Designing a minibinder against a YdhG-like protein

The target was a YdhG-like domain-containing protein from unclassified Sphingobacteriales.

Target sequence: MEVLYEELMLQPGVTCKMRFKIPFFYRNSWICYMNPLRKGGVEFVFLKGQQLADPAGLLDAKDRKMVSGITIENAQKIPHEALMELVQEALLLDELDKRQRKSR

Starting binder sequence: SRMDEILEKIERILEKSPDARNLMVDMLLSAMKAAGATSPEELVRKATSGKSVHKALTAFFKKHPELFDDFADIILDLFGDLLN

This is the structural model for those sequences.
């Protein structure tokens, strides 16, 4: 899953910070994290995932009310184009929320 | 204490923001559980019912002090503007 980390780090202004011993990604605020799964793979979770349009229907909220994520079993199963579109949605929301905070 | 002061700020955020309460619950059931948090049920129940979480939150982080700074950092960064 190093490929996912590298793709996220290519996004302008995105940094990675360890929280709860797992990688969280940050720009103006917290964006997403990669939760390692015991059976292998990761769940890639967007903190504001339920505010994303998610036109490809990749995200699963489960019993959660704010976050939502996608389970990726291995590097060969990464849906690169659709996942990076979700990342761009999340980064846009991050920018809009920053602007809304400044206008208050 | 420093923890008590920060938890007072967090409690005020949680009182004002359903999103902050939802994120707290989601993290308790996911990333914090993966990091070794145990017995979050009372805190989850109180947060989802809108009840005061102060005592349950304090008890939880006394039991899991290693999770406190990461939790506080995430909540205060996302929602700290509500205290202004």
């Amino acid at each position: 899953m190093e490929v996912l980390y590298e793709e996220l780090m290519l996004q302008p202004g995105v940094t990675c910070k360890m929280r709860f011993k797992i990688p969280f990604f940050y720009r103006n605020s917290w964006i997403c994290y990669m939760n390692p799964l015991r059976k292998g793979g990761v769940e890639f979770v967007f903190l504001k995932g339920q505010q994303l349009a998610d036109p490809a229907g990749l995200l699963d909220a489960k019993d959660r009310k704010m976050v939502s994520g996608i389970t990726i079993e291995n590097a060969q199963k990464i849906p690169h184009e659709a996942l990076m579109e979700l990342v761009q949605e999340a980064l846009l929301l991050d920018e809009l929320d920053k602007r809304q905070r400044k206008s208050r | 204490s420093r923890m008590d002061e920060i938890l007072e700020k967090i409690e005020r955020i949680l009182e004002k923001s359903p999103d902050a309460r939802n994120l707290m619950v989601d993290m308790l059931l996911s990333a914090m559980k993966a990091a070794g948090a145990t017995s979050p049920e009372e805190l989850v129940r109180k947060a989802t019912s809108g009840k005061s979480v102060h005592k349950a939150l304090t008890a939880f982080f006394k039991k899991h002090p290693e999770l406190f700074d990461d939790f506080a950092d995430i909540i205060l960064d996302l929602f700290g503007d509500l205290l202004n």

All structures here were computed, and every effect on binding is a prediction drawn from them, not a measurement.

The first step made P18->E and L82->K in the starting binder, which served as the template, meaning the best design so far. Neither old residue had a steady target contact. Predicted affinity fell sharply. The variant could not be placed reliably on the target, a result the original contacts did not explain.

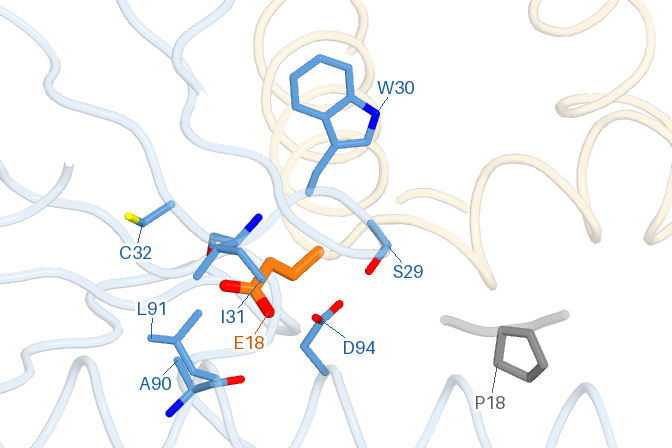
P18->E overlaid on the template's pose, with the old side chain gray, the new one orange, and target residues including W30, L91 and D94 blue. Here and below, any dashes link polar atoms that lie close in one sampled model; only those that persist from model to model count as bonds in the text.

Step 2 combined L23->Q and M27->F in helix 2. L23 had rested against the target's L47 and M66, and M27 against its F20. This variant was expected to be a much weaker binder. No dependable pose emerged; a polar glutamine may have suited the greasy patch poorly, or the rigid new ring may have crowded F20.

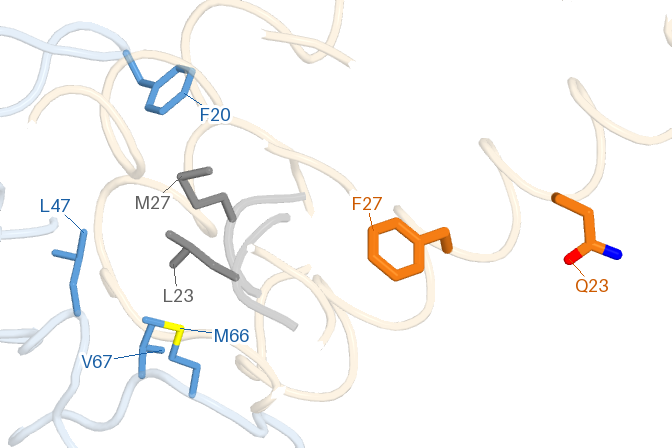
L23->Q and M27->F on the template's pose, with target F20, L47, M66 and V67.

Step 3 paired L23->N, at the same leucine, with M32->W, at a methionine touching target F20. The pair was predicted to be very harmful, and the binding mode became uncertain. Lost hydrophobic contact at position 23 was again plausible, although the bulky tryptophan could also have been responsible.

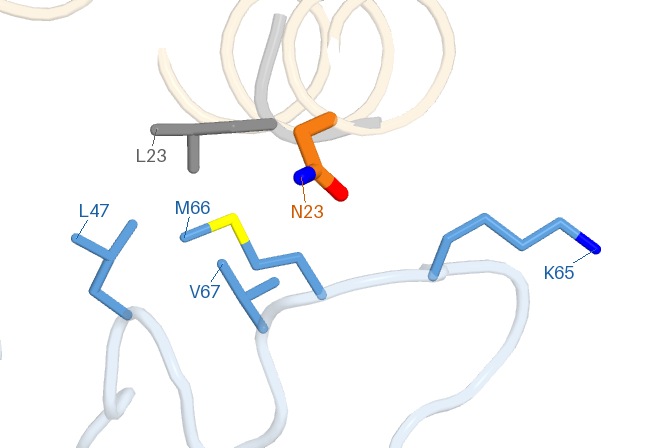
L23->N beside target L47, K65, M66 and V67.

In step 4, D19->P changed a residue that grazed target M66, and L78->N changed a helix 5 leucine lying against target W30. Predicted affinity dropped steeply. P19 still grazed M66, while N78 only brushed target S29, W30 and L47. Despite some gains elsewhere, binder F71 lost target F20 and binder D77 lost target Y26, suggesting that helix 5 sat less snugly.

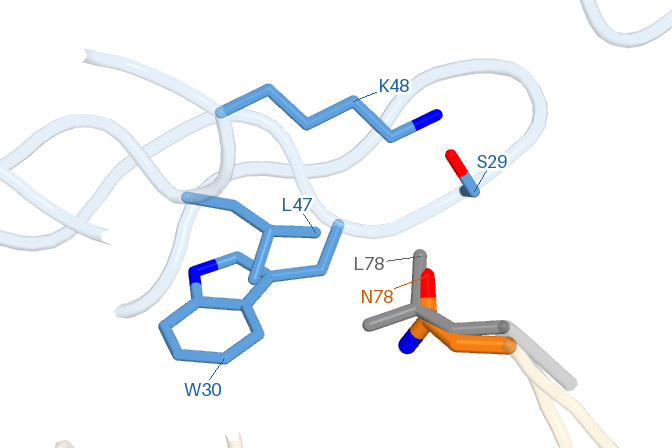
L78->N with target S29, W30, L47 and K48.

Step 5 brought A34->N, A35->F, S52->A and D73->E. On the target, A34 had skimmed N35, A35 had touched F20, and D73 had formed a salt bridge with R19; S52 had no regular partner. A far weaker binder was expected, and its placement was unreliable. Phenylalanine may have been too large for the alanine's space, but no replacement was tested alone.

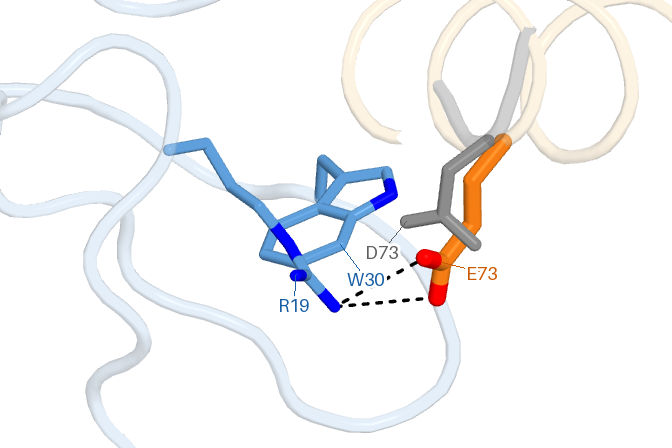
D73->E near target R19 and W30.

Step 6 was the single replacement M24->A, at a helix 2 position without lasting target contact. It was predicted to be strongly harmful. A24 made no steady contact either, but binder A31 lost target Y33, and binder M32 and A35 lost target F20. The methionine probably supported the binder's own packing, holding its neighbors where they could reach the target.

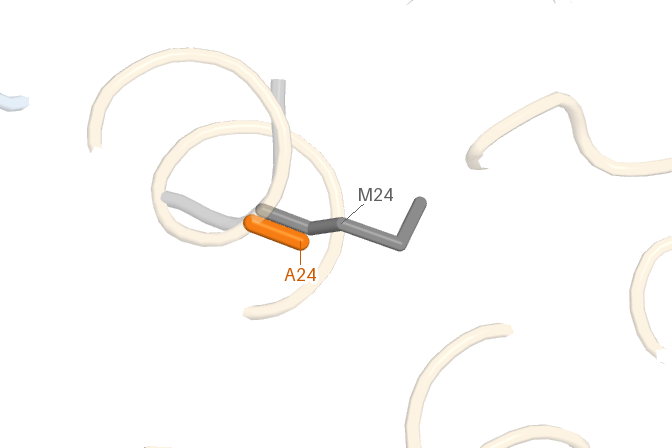
M24->A, with no target residue near enough to draw.

Step 7 joined L23->Q to F79->K. Both old side chains had touched target M66, and L23 also met target L47. Predicted affinity fell a long way, leaving no trustworthy pose. Burying an amide or a charge against nonpolar side chains costs favorable interactions with water, which may have been the difficulty.

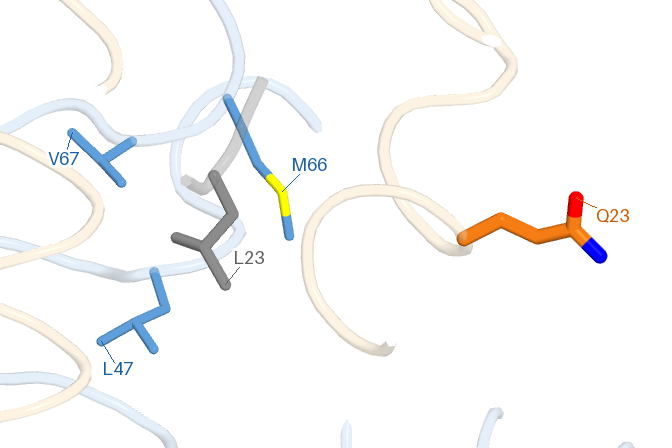
L23->Q on the template's pose, beside target L47, M66 and V67.

Step 8 introduced D26->I, S30->V, I74->S and D81->N. D26 had hydrogen-bonded to the target backbone at K65, M66 and V67, and S30 to target Y33. I74 had nestled among target R19, F20, F24 and W30, while D81 had a salt bridge with target R101. The result was expected to be a much weaker binder.

The pose shifted. I26 lay against target W30, L47, M66 and V67, and V30 against target F20, F24 and Y33. S74 only hydrogen-bonded to target R19, and N81 had no steady partner. The new packing apparently could not repay the lost polar bonds and isoleucine contacts, though individual effects were inseparable.

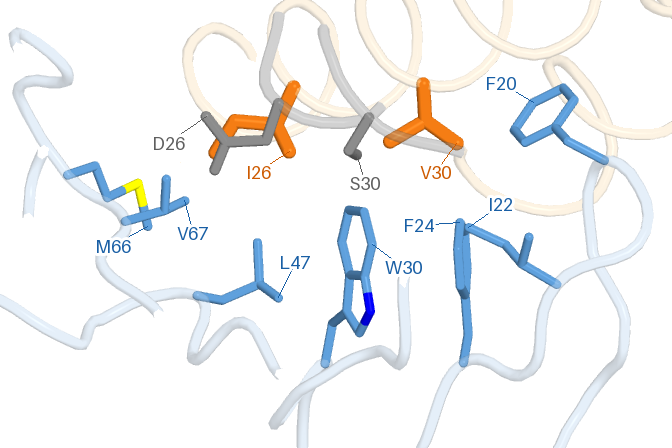
D26->I and S30->V, with the old binder overlaid on the new pose, near target F20, F24, W30, M66 and V67.

Step 9 made D19->A, N22->D, A31->L and A35->G. Among target residues, D19 had brushed M66, N22 had touched K65, and both alanines had met F20, with A31 also reaching Y33. The set was predicted to be highly harmful, and no clear binding mode remained. Leucine might have overfilled a tight space, while glycine might have loosened the helix.

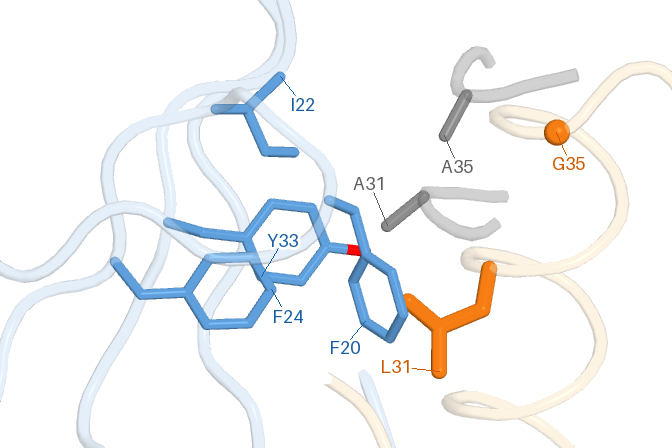
A31->L and A35->G on the template's pose, with target F20, I22, F24 and Y33.

Step 10 placed G50->A and K51->E in helix 4, where neither residue had consistently touched the target. Predicted affinity rose, and this variant became the template. The new residues also stayed off the interface, but binder V25 and D26 gained packing against target K65, and binder M27 reached target F24. Binder S30 lost its hydrogen bond to target Y33, and binder A31 and M32 parted from target Y33 and F20, respectively. Alanine favors helices more than glycine does, so an indirect effect through the fold was plausible, as was an effect of the charge reversal.

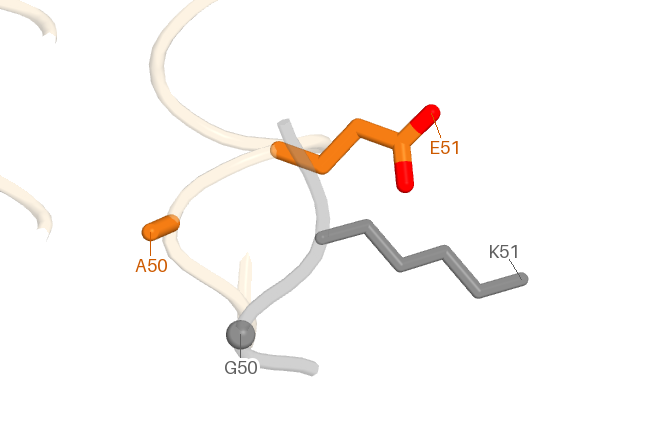
G50->A and K51->E, with no target residue within drawing distance.

Step 11 tried F71->W, enlarging a ring that leaned on target F20. The variant was expected to be a weaker binder. W71 still met F20, but binder V25 and D26 lost their packing against target K65. The larger ring perhaps altered how this particular template sat.

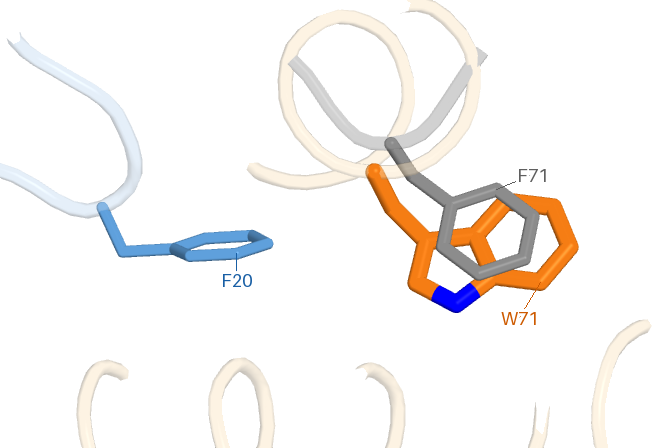
F71->W next to target F20.

Step 12 comprised A31->E, R45->E, L67->V and D73->L. A31 and L67 had both touched target F20, R45 had grazed target D63, and D73 had paired with target R19. Predicted affinity plunged, and the complex could not be modeled with confidence. A charge beside F20 and the removal of a salt bridge were both reasonable suspects.

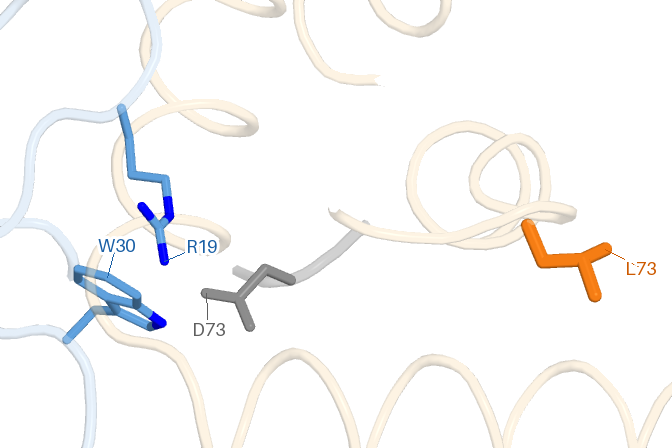
D73->L on the template's pose, near target R19 and W30.

Step 13 made R2->K, at a position with no stable target contact, and D81->F, at one now only brushing target R101. Together they were predicted to be very harmful. No reliable pose was found, and such sparse original contacts offered little explanation.

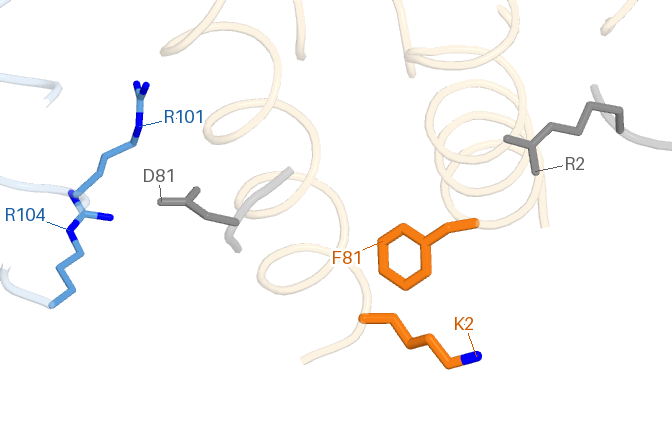
D81->F and R2->K on the template's pose, with target R101 and R104.

Step 14 combined D26->E, S30->T, K33->F and F71->W. D26 had gripped the target loop from R64 to V67, S30 and F71 had touched target F20, and K33 had skimmed target N35 and P36. A much weaker binder was expected. T30 and W71 kept F20 and F33 reached target R38, but E26 retained only contact with target R64. Its backbone hydrogen bonds were gone, suggesting that aspartate's length mattered as well as its charge, although the other replacements may have contributed.

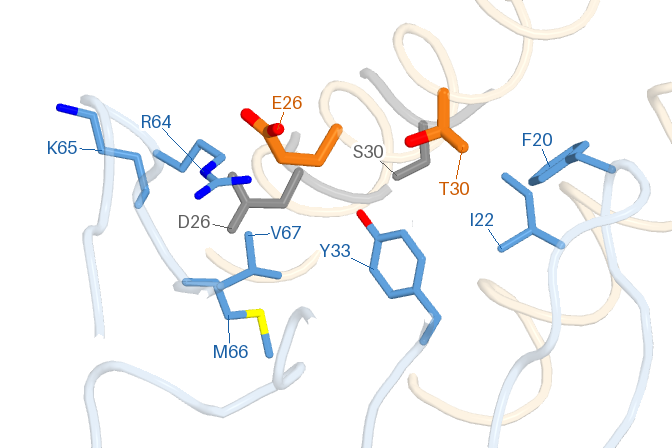
D26->E and S30->T with target F20, Y33 and R64 through V67.

In step 15 came M27->H and R45->Y. The methionine had lain among target F20, F24 and Y33, and the arginine had lightly touched target D63. Predicted affinity fell heavily, with no convincing pose. Histidine may have been too polar and rigid for that aromatic cluster, but the tyrosine's part was unknown.

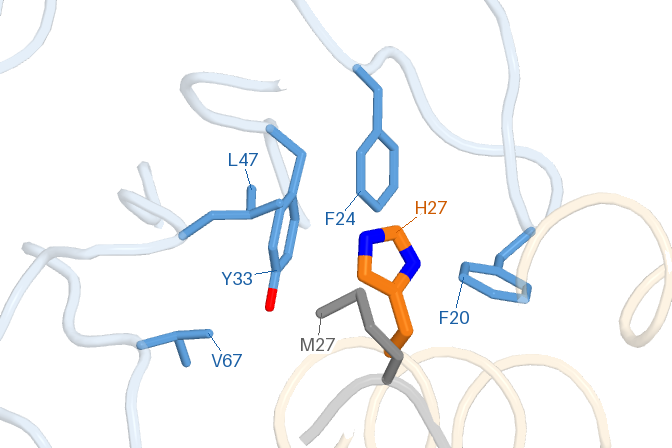
M27->H on the template's pose, among target residues including F20, F24 and Y33.

Step 16 tested N22->L and L78->T, whose original side chains met target K65 and W30, respectively. The pair was predicted to be severely harmful. In a shifted pose, L22 merely grazed target D63 and R64, and T78 lay against target L47. Binder L23, V25 and D26 lost packing against target M66, K65 and R64, so a looser hold on that loop was a likely cause.

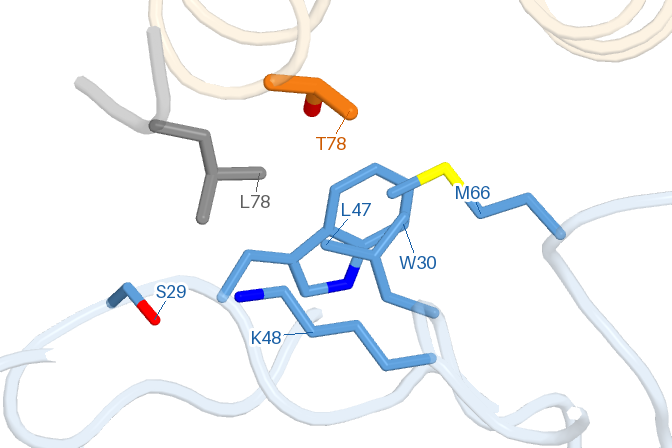
L78->T with target S29, W30, L47, K48 and M66.

Step 17 introduced S30->V, P40->K, L43->K and F79->Y. In the template only S30 had a steady partner, target F20. The variant was expected to be a stronger binder, and all four replacements were carried forward. V30 touched both F20 and Y33 of the target, and Y79 brushed its M66. Binder R45 gained a backbone hydrogen bond to target K65, and target W30 met binder M27 while losing binder D77 and L78. Valine plausibly suited its aromatic neighbors, but it could not be credited alone, and it had not rescued step 8.

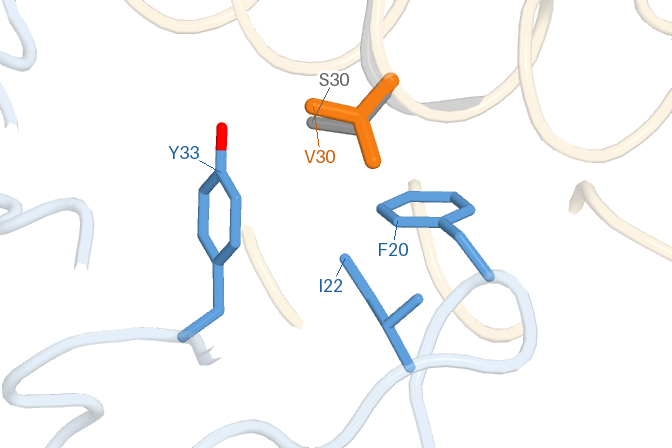
S30->V beside target F20, I22 and Y33.

Step 18 made A47->L in a binder loop, where alanine had only grazed target K65. The replacement was predicted to be helpful and entered the template. The new leucine formed a backbone hydrogen bond to K65. Binder D77 engaged target Y26 and W30, although binder M27 lost target F20 and W30. Since leucine's side chain cannot hydrogen-bond, it probably acted by settling the loop into a useful position.

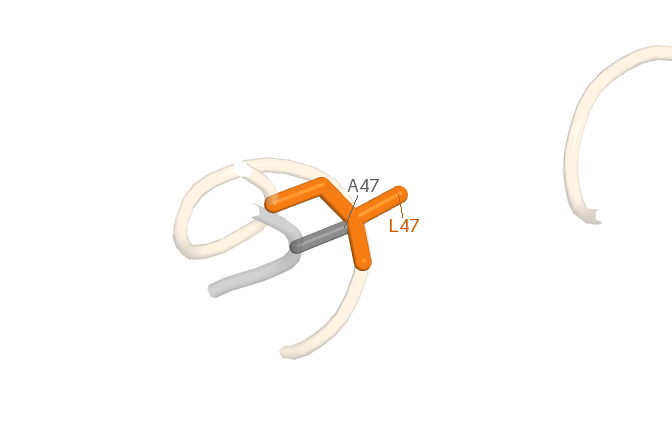
A47->L in the binder, with no target residue close enough to show.

Step 19 returned to F71->W, with the phenylalanine still resting on target F20. Predicted affinity was essentially unchanged, and the template kept F71. W71 held the F20 contact while binder L67 lost it. Compared with step 11, this suggested that the cost of the larger ring depended on the surrounding design, with no advantage in either setting.

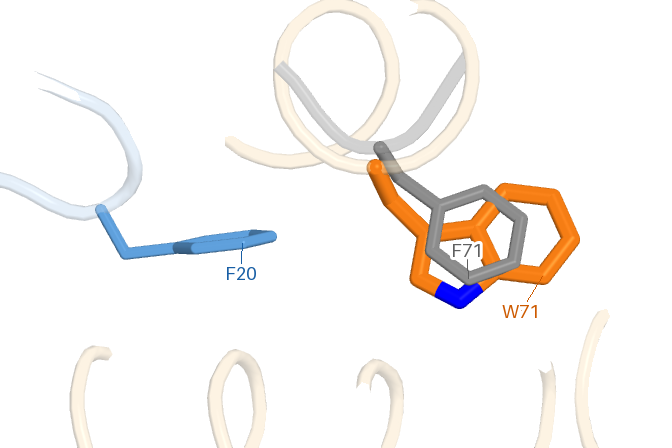
F71->W alongside target F20.

The best design overall came from step 18 and carried S30->V, P40->K, L43->K, A47->L, G50->A, K51->E and F79->Y. It was expected to be a far stronger binder than the starting design, and its interface was modeled with confidence.

Final binder sequence: SRMDEILEKIERILEKSPDARNLMVDMLLVAMKAAGATSKEEKVRKLTSAESVHKALTAFFKKHPELFDDFADIILDLYGDLLN

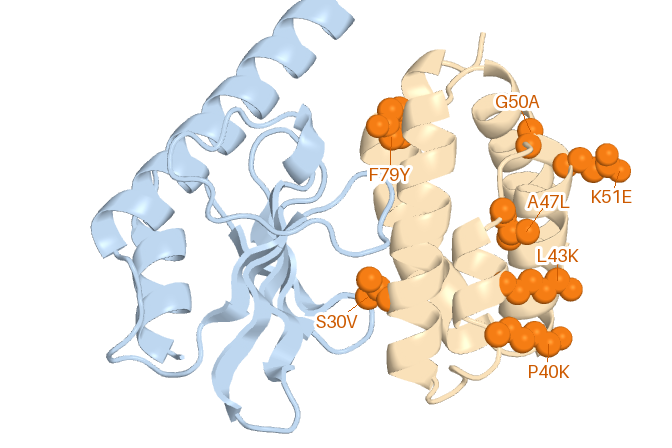
The whole final complex, with the target pale blue, the binder pale orange, and side chains that differ from the start as orange spheres.

The predictions favored a binder that held two regions of this target. One was the loop from R64 to V67. There the binder's short, acidic D26 hydrogen-bonded to the backbone, its hydrophobic L23 covered target L47 and M66, and its N22 and V25 lay against target K65. Binder R45 and L47 added backbone hydrogen bonds to that lysine.

The other was the aromatic surface of target F20, F24, W30 and Y33. The favored binder met it with small nonpolar side chains at V30, A31 and A34, a flexible M27, and larger hydrophobic ones at L67, F71 and I74. Acids lined the edge: binder D70 bonded to the backbone of target F20, D73 paired with target R19, and D77 bonded to target Y26. The predictions also favored keeping binder L78 and, away from the interface, M24 and the A50 and E51 pair.

They argued against trimming binder M24 to alanine and offered no reward for enlarging F71. More tentatively, because these replacements came in groups, they disfavored polar residues at binder positions 23, 27, 74 and 78, bulky or charged ones in place of the alanines near target F20, and exchanging binder D26, even for glutamate.